A nanobody against a Lon protease-like protein

The starting design was a nanobody of 113 residues, modelled against the strands and neighbouring loops of a Lon protease-like protein from Nonomuraea, possibly a single domain of it.

Target sequence: MVSWVFAAERSSVDGARHATRDRLARWGLHHRIAAAESLVGELVEAAVGTCDRFRLTLTTEDGLLRGEVERLDPVPSRPDRRAHHLLARLACCWGDAATPEGAADWFELPASGSIHA

Starting nanobody sequence: QVQLQESGGGLVQAGGSLRLSCAASGNVSSIKSTGWYRQAPGKEREFVAAIKVDGETFYADSVKGRFTISRDNAKNTVYLQMNSLKPEDTAVYYCASNGRLYWGQGTQVTVSS

A model of the two together, with the target as the first chain:
């Protein structure tokens, strides 16, 4: 398990993607980097403008890679900017949860194996 | 809330086949994905297979080509067809939905040599 806190700004999208790439490389999950980066990017983009900070958490458990973006210090919500296109296409499961500080959005991918039939 | 019930486990000889079922009840319209996990004695639980509501499937490398996950929407049931079973497949098999939010009680699969 590893986590980072970012300011919820557009410039943090690239930072969160980079942190994801570097961590997955350290975990030997090179074949998941492209998908995980894209999913993290989508979740972080959705967080911009809805909170002051967000926490990105990456976990490996039960043979799954899990990414989670928790919104910290929420502000008045803006309308959703994007549908969850990448989540629906790339993740084997995804969802949301309420937290004491706001809400978290998450995705799961197999840590190994294939993403197709 | 969603309730899951596994069935279809048992004893089978190596090379044999079994089909596991995961029947869902409760708020079944909220299910986005259903997966199978397994835990052998003394080992960590591991991912086996998953199927999303759109029909897309995912498999662990250890079972690809031998196991097939499928869904019957009319029965709210997900199946795991297990062919060419090996002693290494011996485990308690669990189904889970929406990632790992809801779990069944597990069903024992024992593959004898």

The binder's framework residues Y37, R45 and F47 gathered around target D62, while R100 in CDR3 formed salt bridges with target E61, D62 and E108. CDR1 and CDR2 met the target between A88 and W94, and binder F58, Y59, D61 and K64 lay along the target's tail. Numbering is sequential along each chain and follows no antibody scheme. The structures were computed, not measured, so every effect on binding is a prediction.

The first mutant changed K to N at binder position 52, in CDR2. The lysine had hydrogen-bonded to the backbone of target A88 and A91 and rested against A91 and C92. With asparagine introduced, the prediction was tighter binding, and this became the running best. N52 kept those hydrogen bonds and met target W94, while binder V53, D54 and F58 gained contacts with target W94, A88 and L90, respectively. The shorter side chain probably let the loop settle closer.

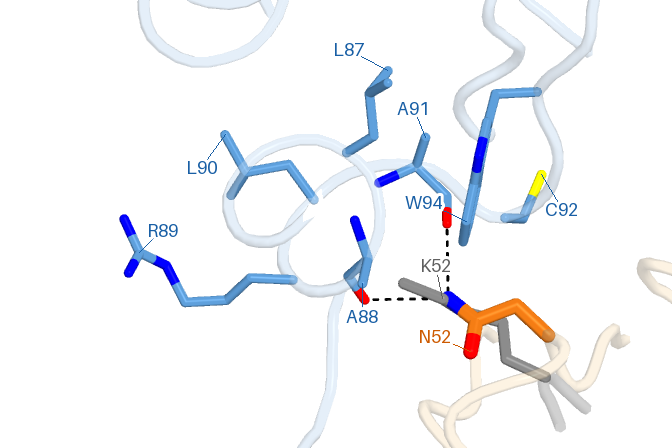
K to N at position 52, with the old side chain gray, the new one orange, and target residues including A88, A91 and W94 blue. Here and below, any dashes link polar atoms that lie close in one sampled model; the description keeps to bonds found in a majority of the models.

The next mutant combined K to Y at position 32, in CDR1, with D to T at position 54, in CDR2. K32 had grazed target W94 and G95, and D54 had leaned on target A88. The predicted affinity was essentially unaltered, and neither mutation was kept. Y32 packed against target C93 and W94 and bonded to the W94 backbone, and T54 bonded to the backbone of target A88. Binder R100 lost its packing on target D62, which may have offset these gains.

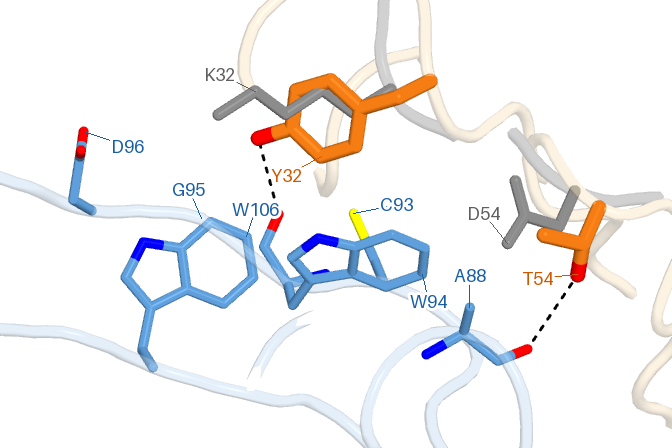
K to Y at position 32 and D to T at position 54, with target A88, C93 and W94.

S to T at position 33, in CDR1, came with G to F at position 99, in CDR3. The serine had sat against target C93, and the glycine had skimmed target R66, C93, W106 and E108. The pair pushed predicted binding sharply downward and left no reliable pose. Either larger side chain could have crowded the target's strands.

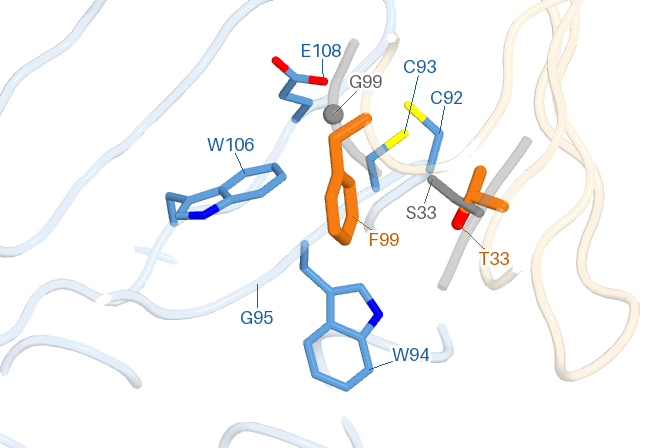
S to T at position 33 and G to F at position 99, with target C93, W106 and E108.

Position 33 was then changed alone, from S to I, again replacing the serine beside target C93. Introducing isoleucine gave far looser predicted binding, and the nanobody could not be placed with confidence. A bulky, branched, nonpolar group seemed ill suited to this spot.

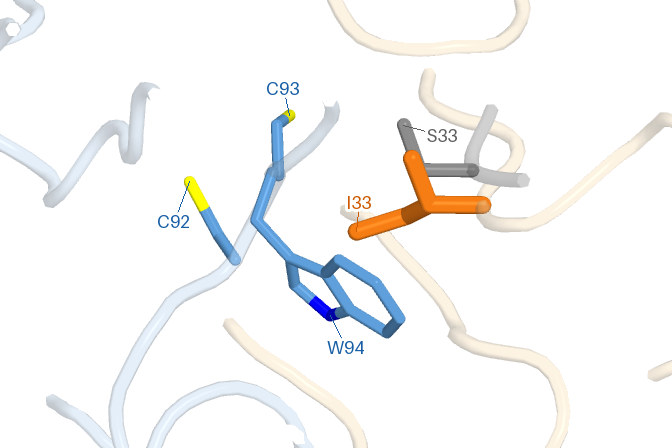
S to I at position 33, with target C92, C93 and W94.

F to L at position 58, in CDR2, replaced a ring that lay against target L90, A91, C92 and P110. Predicted affinity was severely compromised, and no dependable arrangement emerged. Leucine is also hydrophobic, so the broad, flat shape of phenylalanine probably mattered.

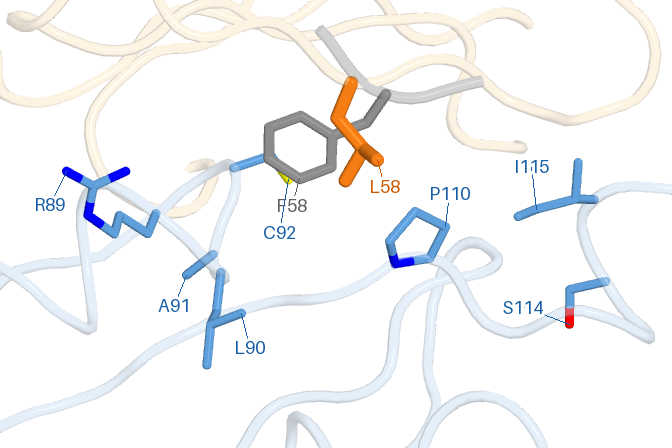
F to L at position 58, with target L90, A91, C92 and P110.

R to L at position 100 replaced the arginine that paired with target E61, D62 and E108 and packed against D62 and L64, close to the like charge of target R66. The mutation drove predicted binding far downward, with no trustworthy pose. Leucine cannot form salt bridges, and their loss likely outweighed any relief from repulsion by target R66.

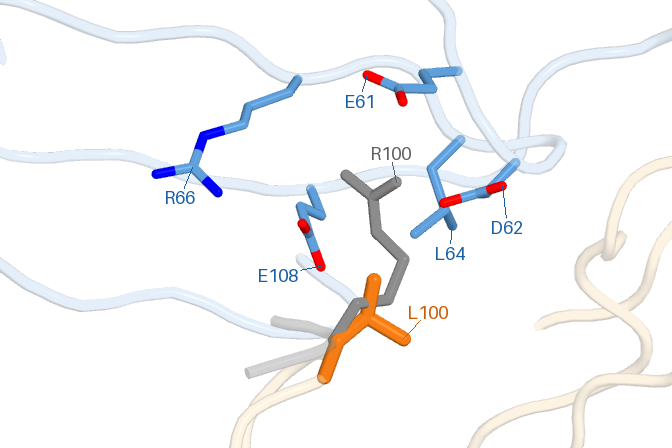
R to L at position 100, with target E61, D62, R66 and E108.

Another mutant joined K to G at position 32 with S to R at position 33. The lysine had only brushed target W94 and G95, while the serine had touched target C93. With both introduced, binding was predicted to be much looser, and the complex had no convincing geometry. Arginine may have been too large, or glycine may have made CDR1 too flexible.

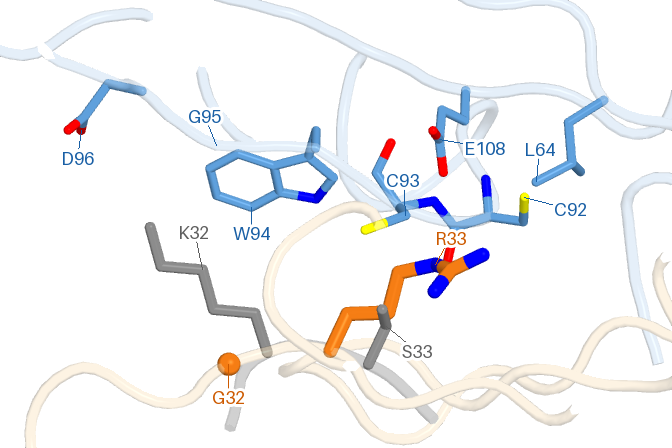
K to G at position 32 and S to R at position 33, with target C93, W94 and G95.

S to D at position 33 put a carboxylate in place of the hydroxyl of the serine next to target C93. Predicted affinity improved, and the mutation joined N52 in the running best. D33 packed against target C93 just as serine had, so the contacts did not explain the gain. A short polar side chain at least fitted the pattern of the other mutants here.

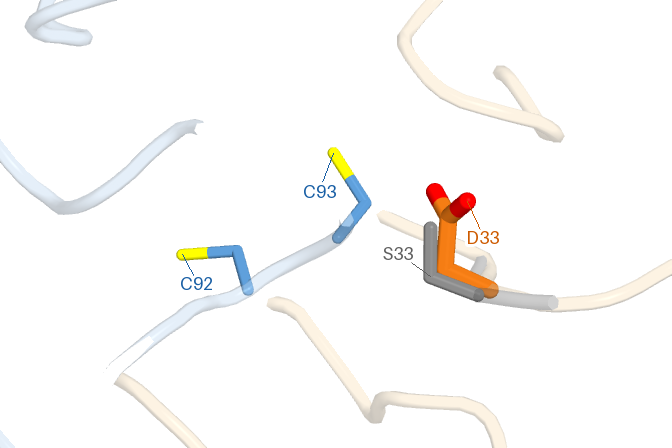
S to D at position 33, with target C92 and C93.

F to Y at position 58 added a hydroxyl to the ring, which by then touched target L90, A91, C92, P110 and I115. This sent predicted binding steeply downward, and no pose could be trusted. The largely nonpolar site may have offered the hydroxyl neither room nor a hydrogen-bond partner.

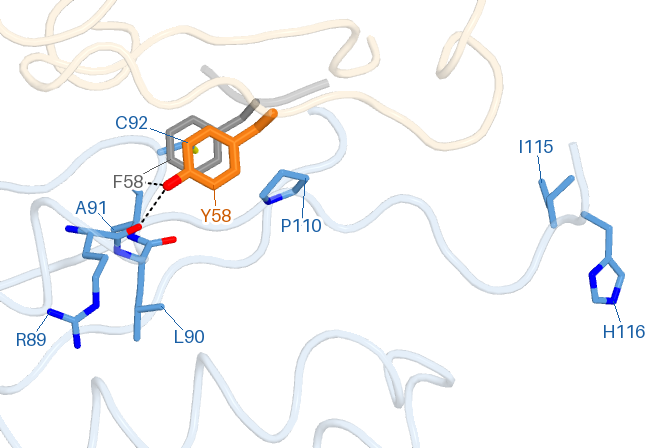
F to Y at position 58, with target L90, C92, P110 and I115.

N to L at position 52 replaced an asparagine that bonded to the backbone of target A88 and A91 and lay against target C92 and W94. With leucine in place, the model predicted far looser binding and found no credible placement. Leucine is similar in size but has no polar group, which suggested that hydrogen bonding mattered here.

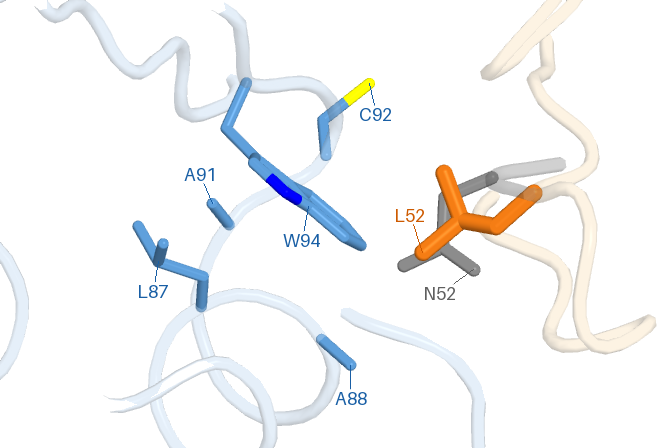
N to L at position 52, with target A88, A91, C92 and W94.

A reversion, D to S at position 33, was paired with N to Q at position 52. D33 had touched target C93, and N52 had held the backbone of target A88 and A91 beside C92 and W94. Predicted affinity was compromised, and the running best stood. S33 still met target C93 and Q52 kept the hydrogen bonds, but binder V53 and D54 lost their packing on target W94 and A88. The longer amide may have displaced the loop, although giving up D33 could also account for the decline.

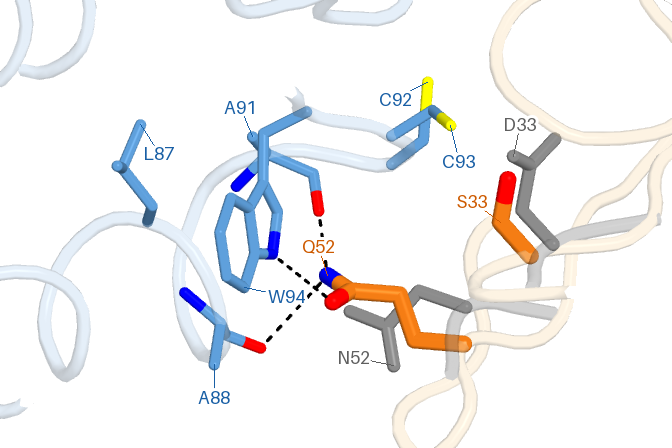
D to S at position 33 and N to Q at position 52, with target A88, A91, C93 and W94.

F to S at position 58 removed the ring from its place among target L90, A91, C92, P110 and I115. It pushed predicted binding a long way downward, leaving the pose uncertain. A small polar residue presumably could not cover this hydrophobic surface.

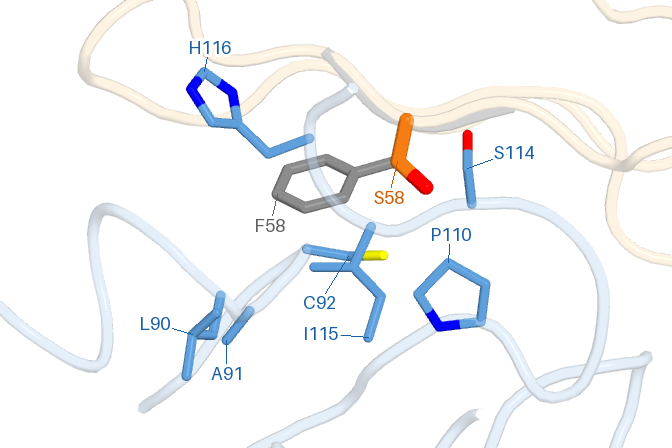
F to S at position 58, laid onto the earlier design's pose, with target C92, P110 and I115.

N to K at position 52 was combined with D to T at position 54. The asparagine had bonded to the backbone of target A88 and A91, and the aspartate had rested on A88. When both were introduced, predicted binding became much looser. K52 bonded to the backbone of target L87, A88 and A91, but T54 had no steady contact and binder V53 left target W94. Binder E56 and T57 picked up target A117 and H116, suggesting that the loop had shifted unfavorably toward the tail.

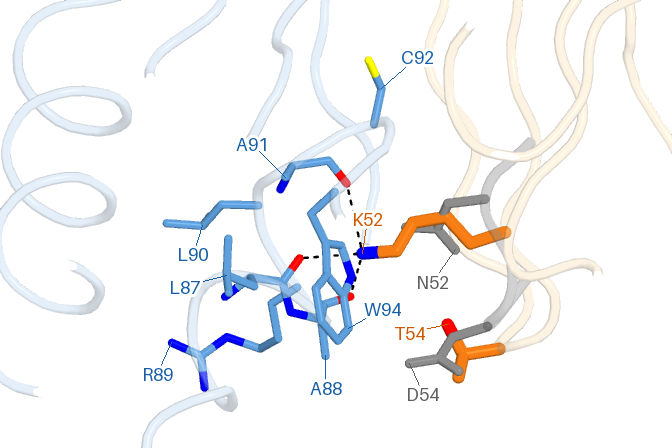
N to K at position 52 and D to T at position 54, with target L87, A88, A91 and W94.

D to T at position 54 was then made alone, at the same contact with target A88. Predicted affinity was about unaltered, and the running best kept D54. Threonine retained the packing and added a hydrogen bond to the backbone of target A88, to no evident benefit. This pointed to lysine, alone or in combination, as the likely cause of the preceding loss.

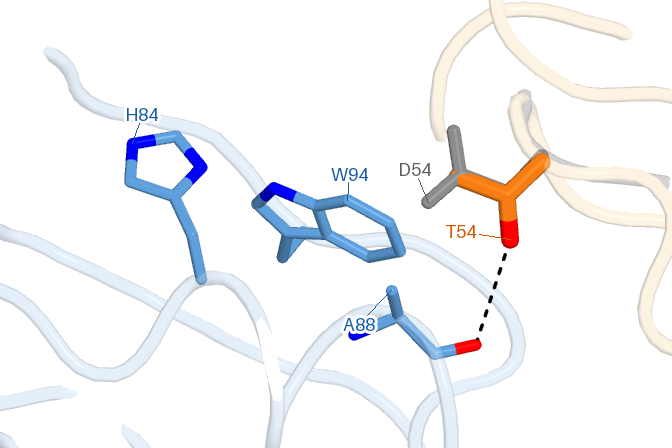
D to T at position 54, with target H84, A88 and W94.

Two CDR2 mutations followed, A to L at position 50 and E to N at position 56. The old residues had made only glancing contact, with target C92 and A88 respectively. Together the mutations pushed predicted binding upward, and both entered the running best. L50 packed against target C92 and C93, while N56 remained at the fringe of target A88. Binder N52 moved its hydrogen bonding from target A88 and A91 to the C92 backbone, and the backbone of binder G99 bonded to target R66. Leucine plausibly filled a gap, but neither mutation was tested alone.

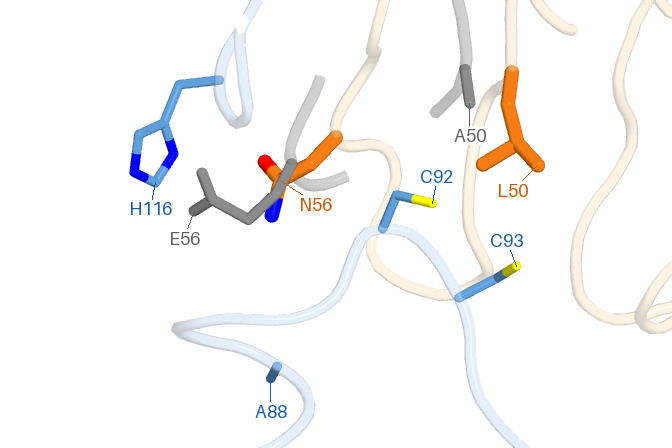
A to L at position 50 and E to N at position 56, with target A88, C92 and C93.

On this background, N to Q at position 52 accompanied D to V at position 54. Both old residues had lain against target W94, and N52 had bonded to the backbone of target C92. Introducing the pair gave looser predicted binding. Q52 bonded to the backbone of target A88, A91 and C92, and binder N56 and F58 gained contacts, but V54 found no lasting partner. Binder V53 lost target W94, G99 lost target R66, and R100 lost its salt bridge to target E61. The added hydrogen bonds apparently did not repay these losses.

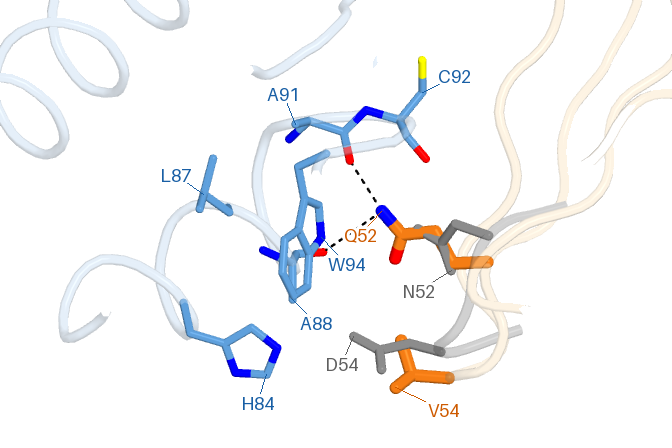
N to Q at position 52 and D to V at position 54, with target A88, A91, C92 and W94.

N to S at position 98 shortened a CDR3 residue that scarcely reached target W106. Predicted affinity was compromised, and N98 stayed. Serine made the same faint contact, so the interface offered no explanation.

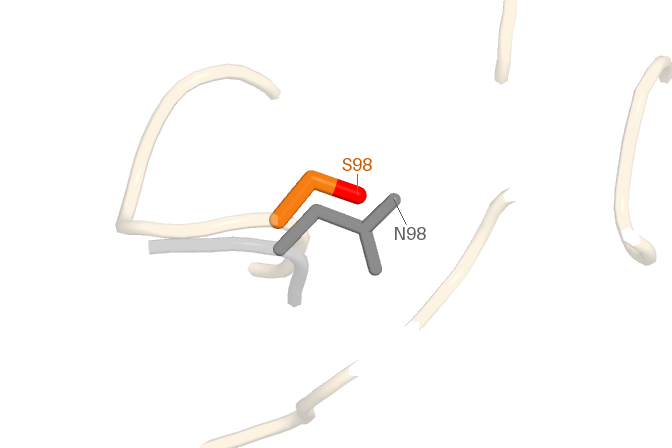
N to S at position 98, with no target residue near enough to be drawn.

The best design overall carried S to D at position 33, A to L at position 50, K to N at position 52 and E to N at position 56. Its predicted binding was far better than that of the starting design, although confidence in the modelled interface was only moderate.

Final nanobody sequence: QVQLQESGGGLVQAGGSLRLSCAASGNVSSIKDTGWYRQAPGKEREFVALINVDGNTFYADSVKGRFTISRDNAKNTVYLQMNSLKPEDTAVYYCASNGRLYWGQGTQVTVSS

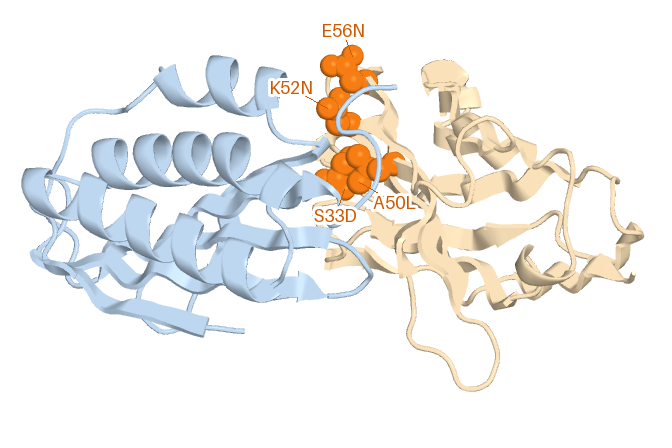
The whole final complex, with the target pale blue, the binder pale orange, and side chains that differ from the start as orange spheres.

Against this target, the predictions favored a binder that engaged two regions. At the acidic patch of target E61, D62 and E108, they favored arginine at binder position 100, with Y37, R45 and F47, which were never varied, also contacting target D62. Around target C92 to W94, they favored phenylalanine at binder position 58, the short polar aspartate at 33, and asparagine at 52, which could bond to the target backbone while binder V53 lay against target W94. Binder L50 and N56 were favored as a pair, and position 54 accepted either aspartate or threonine.

The predictions argued against leucine, tyrosine or serine at position 58, leucine at 100, bulk at 33, a nonpolar or longer side chain at 52, and serine at 98. Extra hydrogen bonds did not by themselves improve predicted binding, and a close fit of CDR2 against the target appeared to matter more.